# Mutating a nanobody against a bacterial nucleotide-binding protein

The target is a bacterial nucleotide-binding protein: MNDDGEFVVFISHGKSHLWKDVARYIENELEFRTVILAEAINRGKTVIEKLEEETEDCDFAVILMTADDETRARQNVVHEIGFCQGKLGRENVLVLLQTGVEKFTNISGIVYEEFTGDNIKSTFHRISKELEDAYEEFSEE

The starting nanobody, numbered sequentially along its chain, is: QLQLVESGGGLVQAGGSMRLSCAASRNIRNYVMGWHRQAPGKQRELVAKIRRENADYADSVKGRFTISRDNTKNTVYLQMNSLKVEDTAVYYCAASFGAGIRTYWGQGTQVTVSS

The two are predicted to dock like this:
């Protein structure tokens, strides 16, 4: 829990700009603060210190996987998912998966919400449900 | 599950005032809180809503009703002044998350305005 008691959502994304719609929804409609993992992902590397720093005060992670990403190493994405699951709990990580992107079938406990083309707004009902459930747990303490 | 319990309803003469309260079972900071009402034979209608500090009202109650919230007590209020017979209805507290994708409702409290 961060010092001011705010519920904070970490967003990780590749090259696609669809993350902006997700961040706007979360900030403007749900009124949670977001932390964005910057474009370091499009270089195919993520410094673990950066990931640790950016997630330090976060309570939930939304990880966006889109088909029009340039080469973002799948190893880096799976590492982010595993790190966030370990730090935040498996129930507090949601992967937004564009149709056509391959899932990580050998890793149990990943929660996916698929969307077709650029229709990322179709995921907002799931984002809302997952964040409400997590916020409910967060606010019990 | 978020639970909402209304109180404060009853019988009041036209021109009078009444205050409704809605106690929530959990933190409501990130919910849009609202009051709806349903008169006999009519559809439930929005009366007032509040998102953080921004309140909106139905035209029929503007200037007479005030919605407010106390997040430290997880409570929402509806102050009703200059009551009219047509304000007679069951008043429901509502909490909305995700732009109304999920809405929680209280059991309702009866407000009766006599002439």
């Amino acid at each position: 829990m961060n010092d001011d008691g705010e519920f904070v959502v970490f967003i990780s994304h590749g090259k696609s700009h669809l993350w902006k719609d997700v961040a706007r929804y979360i900030e403007n409609e749900l009124e949670f603060r977001t932390v964005i993992l910057a474009e370091a992902i499009n270089r195919g590397k993520t410094v673990i210190e950066k990931l640790e720093e950016e997630t330090e005060d976060c309570d939930f992670a939304v990880i966006l996987m889109t088909a029009d990403d340039e080469t973002r190493a799948r190893q880096n994405v799976v590492h982010e998912i595993g790190f966030c699951q370990g730090k935040l709990g498996r129930e507090n990580v949601l992967v937004l998966l564009q149709t056509g992107v391959e899932k990580f079938t050998n890793i149990s406990g990943i929660v996916y919400e698929e969307f077709t083309g650029d229709n990322i707004k179709s995921t907002f009902h799931r984002i809302s449900k997952e964040l409400e459930d997590a916020y409910e747990e967060f606010s019990e303490e | 599950q978020l639970q909402l319990v209304e109180s404060g309803g009853g019988l009041v003469q036209a021109g009078g005032s009444m205050r409704l309260s809605c106690a929530a079972s959990r933190n409501i900071r990130n919910y849009v809180m609202g009051w709806h009402r349903q008169a006999p034979g009519k559809q439930r209608e929005l009366v007032a809503k509040i998102r953080r500090e921004n309140a909106d009202y139905a035209d029929s109650v503007k200037g007479r009703f005030t919605i407010s919230r106390d997040n430290t007590k997880n409570t929402v209020y509806l102050q009703m002044n200059s009551l009219k017979v047509e304000d007679t209805a069951v008043y429901y507290c509502a909490a909305s998350f995700g732009a109304g994708i999920r809405t929680y409702w209280g059991q309702g409290t009866q407000v009766t305005v006599s002439s």

None of these binders has been made or tested, so every structure and outcome is a prediction.

1. The first candidate combines N30H in CDR1, R52A in CDR2 and A99P in CDR3, and it underperforms the baseline, here the starting nanobody, in silico. Each binding loop changes: an amide becomes an imidazole ring, a long cationic side chain shrinks to a methyl group, and a proline restricts the backbone. Neither design is placed reliably on the target, so contacts cannot explain the result.

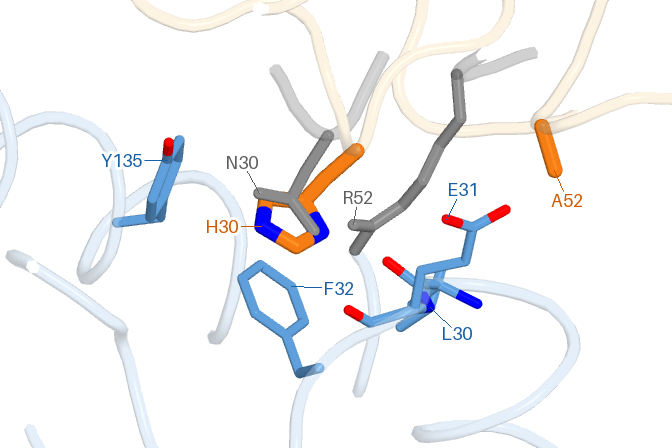
Binder mutations N30H and R52A with target L30, E31, F32 and Y135, with old side chains in gray, new ones in orange and target residues in blue. Only one of the repeated predictions is pictured each time, with dashes for its possible hydrogen bonds; the discussion ignores those that don't recur across predictions.

2. With R26N and Y31N, both in CDR1, the nanobody underperforms in silico. Small neutral amides replace a positive charge and an aromatic ring, reducing the loop's reach and surface. The binding geometry is uncertain before and after, and the baseline keeps R26 and Y31.

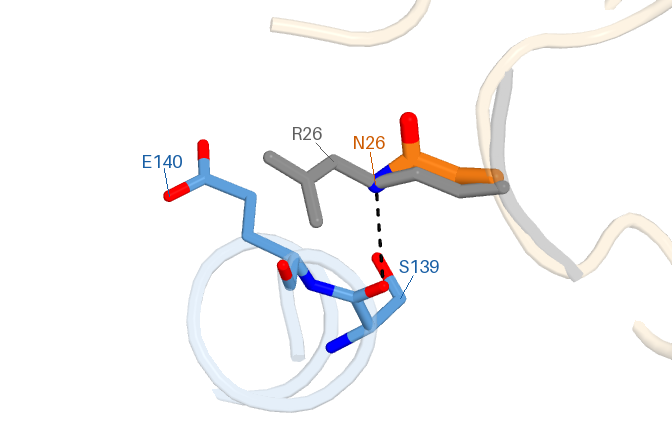
Binder mutation R26N with target S139 and E140, the baseline superimposed on the candidate's pose.

3. Pairing R52A in CDR2 with G100Y in CDR3 gives a candidate that underperforms in silico. One loop loses a charge, while the other trades flexible glycine for a large phenol ring. No dependable pose emerges to show whether that ring finds a partner, and the pair is set aside.

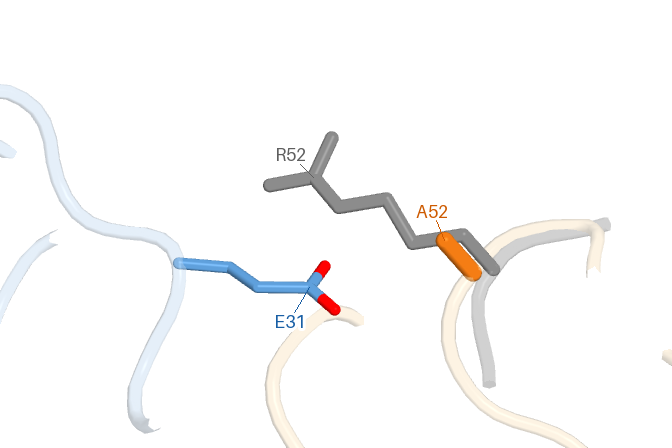
Binder mutation R52A with target E31.

4. Y31R in CDR1 joins R102L and Y104F in CDR3, and in silico the trio underperforms the baseline. In effect, a positive charge moves from CDR3 to CDR1, and CDR3 becomes more hydrophobic. Phenylalanine keeps tyrosine's ring but lacks its hydrogen-bonding hydroxyl. The interface is unresolved, so the cause stays open, and the baseline stands.

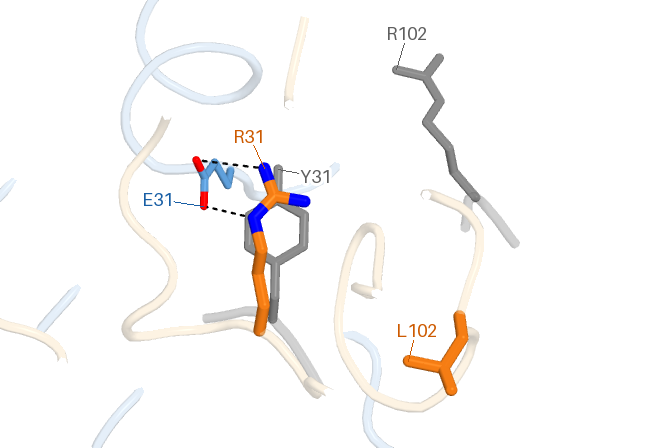
Binder mutations Y31R and R102L with target E31, the baseline superimposed on the candidate's pose.

5. The CDR3 mutations F97N and Y104K together underperform in silico. Two aromatic side chains give way to an amide and a flexible amine, both costlier to remove from water. The loop may lose useful packing surface, although no trustworthy complex supports that inference. Both rings stay.

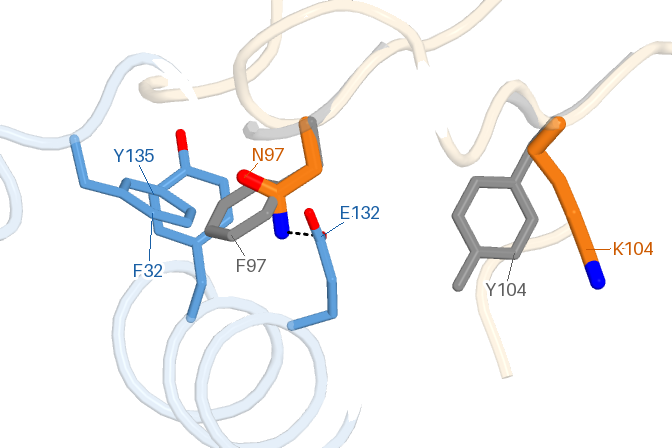
Binder mutations F97N and Y104K with target F32, E132 and Y135, the baseline overlaid on the candidate's pose.

6. This candidate carries R29A and Y31K in CDR1 plus I101V in CDR3, and it underperforms in silico. CDR1 loses a ring and has its positive charge shifted along the loop, while binder position 101 becomes one carbon smaller but remains branched. The nanobody still has no settled position from which to read a cause, and none of the three is kept.

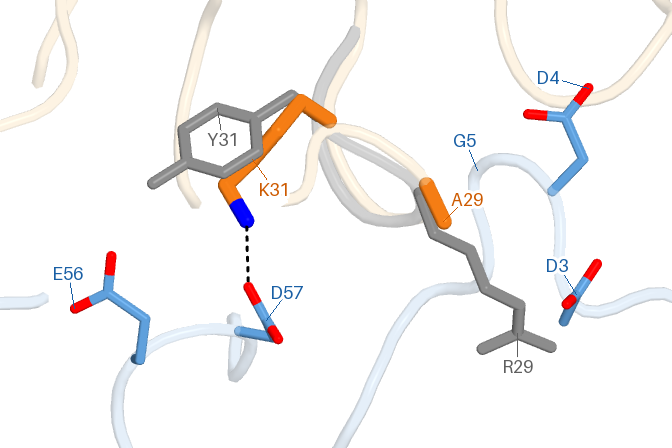
Binder mutations Y31K and R29A with target D3, D4, G5, E56 and D57, the baseline overlaid on the candidate's pose.

7. When R29K in CDR1 accompanies G100Y in CDR3, the result underperforms in silico. Lysine preserves arginine's charge with fewer hydrogen-bond donors, and tyrosine adds bulk where there was no side chain. The placement is too uncertain to explain the loss, and the baseline is unchanged.

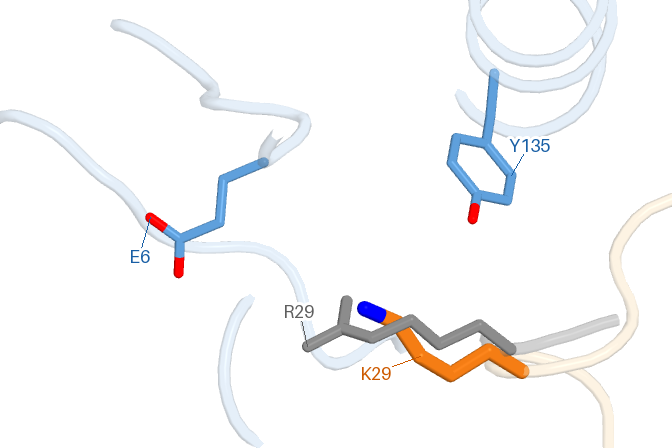
Binder mutation R29K with target E6 and Y135.

8. A99P and I101G, both in CDR3, make a candidate that underperforms in silico. They redistribute flexibility: proline restrains one backbone position, while glycine frees another and removes a branched hydrophobic side chain. No well-defined complex results, and the pair is not adopted.

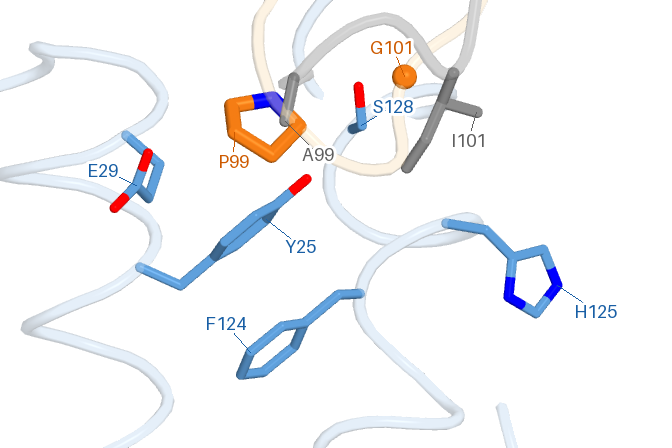
Binder mutations I101G and A99P with target Y25, E29, F124, H125 and S128.

9. N54D and A55T in CDR2 come with F97L in CDR3, and the combination underperforms in silico. CDR2 gains a negative charge and a branched hydroxyl side chain, while binder position 97 stays hydrophobic but loses its flat ring. Without reliable contacts these effects cannot be separated, and all three mutations are dropped.

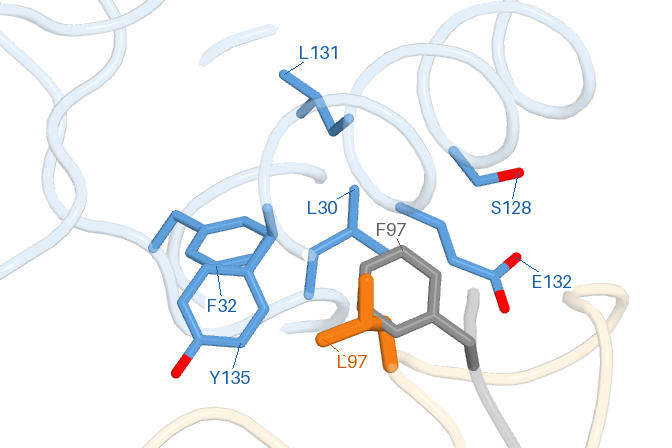
Binder mutation F97L with target L30, F32, S128, L131, E132 and Y135.

10. Given N30W in CDR1 and F97E in CDR3, the nanobody underperforms in silico. One loop gains a bulky indole, and the other exchanges a phenyl ring for a carboxylate. The pose remains uncertain. Asparagine, leucine and glutamate at binder position 97 have now each appeared in a losing candidate, which suggests that phenylalanine is useful there, though other mutations are present each time. The baseline is retained.

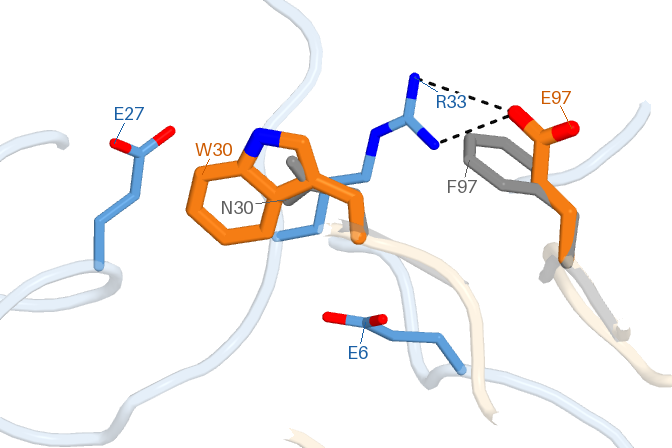
Binder mutations N30W and F97E with target E6, E27 and R33, the baseline superimposed on the candidate's pose.

11. R26H in CDR1 and R52E in CDR2 together underperform the baseline in silico. One arginine becomes a mostly neutral ring and the other an acid. Losing positive charge may be unhelpful against a target rich in acidic residues, but there is no credible pose to confirm this. The starting sequence remains the baseline.

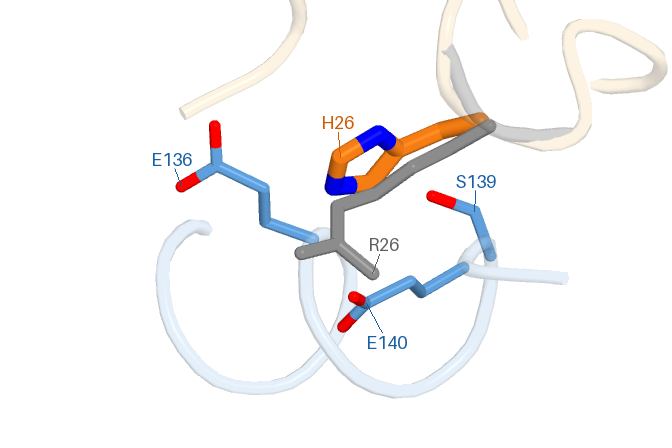
Binder mutation R26H with target E136, S139 and E140, the baseline overlaid on the candidate's pose.

12. G100Y and I101G, both in CDR3, make a candidate that outperforms the baseline in silico by a wide margin. Where the baseline has no reliable placement, this design has a defined interface. Binder Y100 packs against target Y25, F124 and H125, and its backbone forms a hydrogen bond to target Y25. These helical target residues offer a cluster of rings, a natural partner for a broad aromatic side chain. Binder G101 only grazes target Y25 and S128. Since G100Y appears in losing candidates 3 and 7, and I101G in losing candidate 8, the two probably depend on each other: glycine may supply the room or backbone freedom that lets tyrosine settle. Both enter the new baseline.

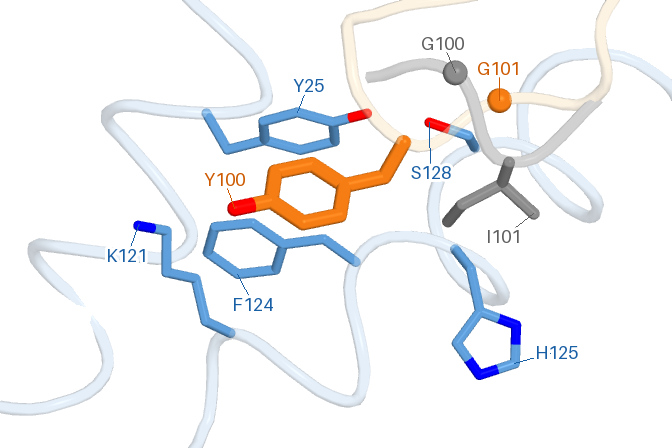
Binder mutations G100Y and I101G with target Y25, K121, F124, H125 and S128, the earlier design superimposed on the candidate's pose.

13. With N30W in CDR1 and Y100E in CDR3, the candidate underperforms heavily in silico. In the baseline, binder N30 hydrogen-bonds to the backbone of target L30 and rests against target F32, while binder Y100 occupies the ring cluster. After the mutations, the defined pose is gone. Glutamate is probably a poor substitute on an aromatic surface, where its charge would be partly buried, and tryptophan may be too large for binder position 30. Either could account for the loss, and neither is kept.

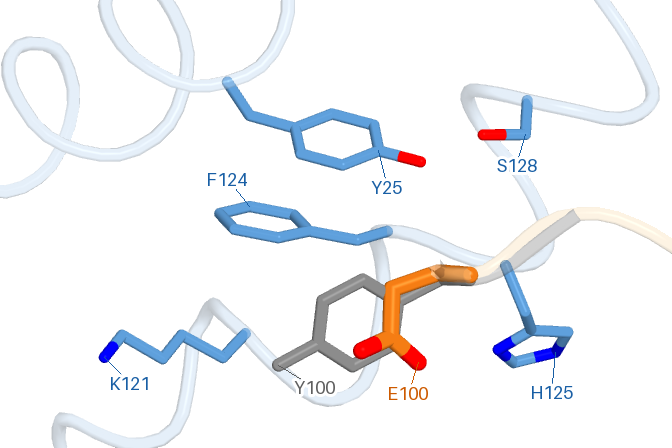
Binder mutation Y100E with target Y25, K121, F124, H125 and S128.

14. Pairing N30H in CDR1 with A99P in CDR3 gives a candidate that outperforms in silico. Binder H30 preserves asparagine's hydrogen bond to the backbone of target L30, and extends the packing from target F32 alone to E31, F32 and Y135. Histidine seems to suit this spot by combining a hydrogen-bonding nitrogen with a compact ring. At binder position 99, alanine's backbone hydrogen bond to target E29 disappears, as expected for proline, which has no backbone NH. The proline ring instead lies against target Y25 and E29, and it may also steady the loop beside binder Y100. The gain belongs to the pair, and both are carried forward.

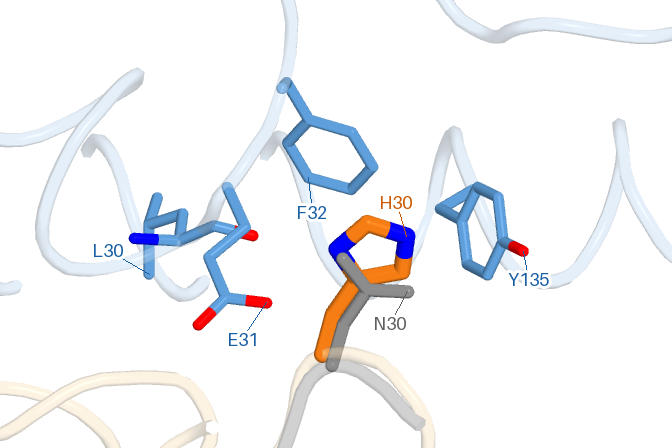
Binder mutation N30H with target L30, E31, F32 and Y135.

15. R52K in CDR2 comes with Y100G in CDR3, and in silico the candidate underperforms by a large margin. Baseline R52 leans on target E31, and baseline Y100 engages target Y25, F124 and H125. The mutant can no longer be placed with confidence. Lysine retains the positive charge whereas glycine removes the entire ring, so Y100G is the likelier cause, although it is not tested alone. The baseline stays as it is.

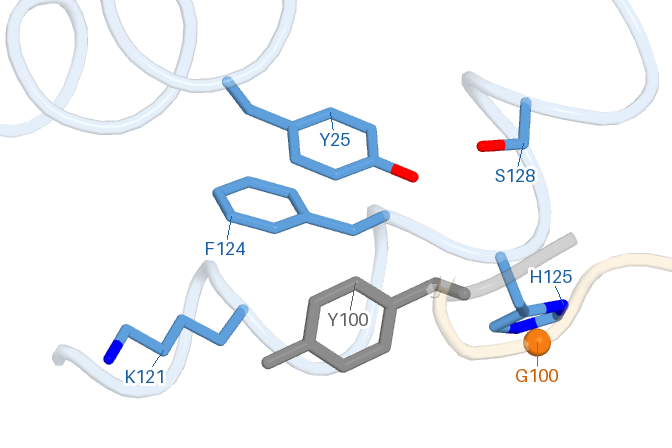
Binder mutation Y100G with target Y25, K121, F124, H125 and S128, the candidate superimposed on the baseline's pose.

16. The neighboring CDR3 mutations P99N and Y100V greatly underperform in silico. Binder N99 makes only glancing contact with target Y25 and E29, where proline was packed. Binder V100 still meets target Y25, F124 and H125, but the backbone hydrogen bond to Y25 is lost. Touching the same residues is evidently not enough: a short, branched valine probably cannot cover them as a flat ring does, and the loop may also shift without proline. The baseline keeps P99 and Y100.

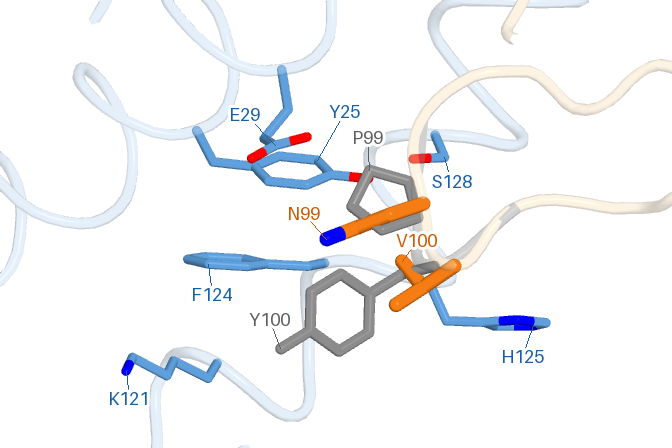
Binder mutations Y100V and P99N with target Y25, E29, K121, F124, H125 and S128.

17. R29K and V32S in CDR1 join R52A in CDR2, and the trio outperforms the baseline in silico. Binder R29 forms a salt bridge with target E31 and binder R52 packs against the same residue, whereas K29 and A52 hardly reach it. Binder position 32 has no persistent target contact as either valine or serine. The contacts therefore do not explain the gain. Less crowding around the target's loop or a change in CDR1 shape is possible, but no single mutation can be credited. All three are kept.

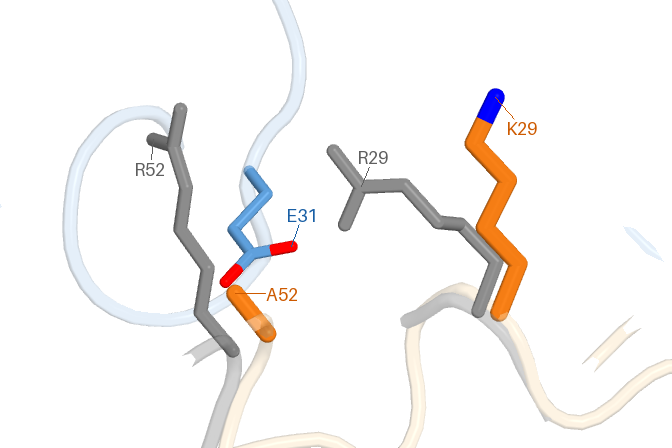
Binder mutations R52A and R29K with target E31.

Candidate 17 is the best design overall and far outperforms the starting nanobody in silico, with a confidently predicted interface. It carries R29K, N30H, V32S, R52A, A99P, G100Y and I101G: QLQLVESGGGLVQAGGSMRLSCAASRNIKHYSMGWHRQAPGKQRELVAKIRAENADYADSVKGRFTISRDNTKNTVYLQMNSLKVEDTAVYYCAASFGPYGRTYWGQGTQVTVSS

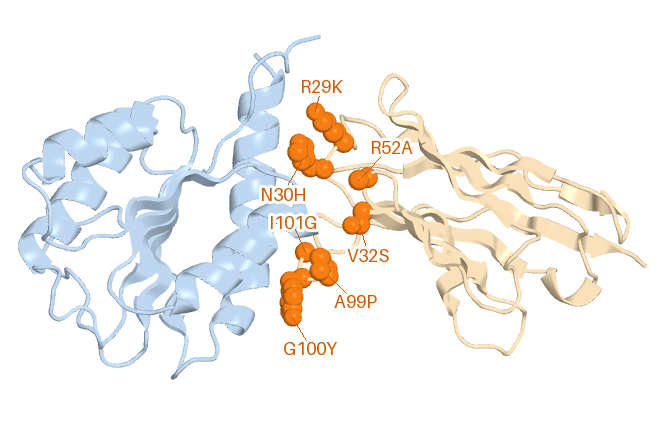
The whole final complex, with the target in pale blue, the binder in pale orange and side chains that differ from the start as orange spheres.

The predictions favor a binder that lays aromatic CDR3 side chains against the target's helices. Binder Y100 covers target Y25, F124 and H125, flanked by a proline at 99 that packs against target Y25 and E29 and a glycine at 101 that probably makes room. Binder F97 fills a second, largely hydrophobic patch, contacting target L30, F32, S128, L131 and E132, with a backbone hydrogen bond to S128. In CDR1, position 30 appears best served by a compact ring that can also hydrogen-bond to the target's backbone, as histidine does.

Around this core, the modelled interface uses polar side chains inherited from the start. Binder R26 and R51 form salt bridges with target E136 and E29, respectively. Binder Y31 and Y104 both pack against and hydrogen-bond to target E132, and binder N27 hydrogen-bonds to target Y135. Not every target acid needs an arginine, however, since the best design gives up its salt bridge to target E31.

The predictions argue against small or acidic residues at binder position 100 and, more tentatively, against replacing binder F97, P99, R26, Y31 or Y104, or putting tryptophan at 30. All of this rests on mutations made in groups, and context matters: every mutation in losing candidates 1, 3, 7 and 8 is present in the best design. What the predictions favor first is tyrosine at 100 together with glycine at 101, with the surrounding loops refined once that pair is in place.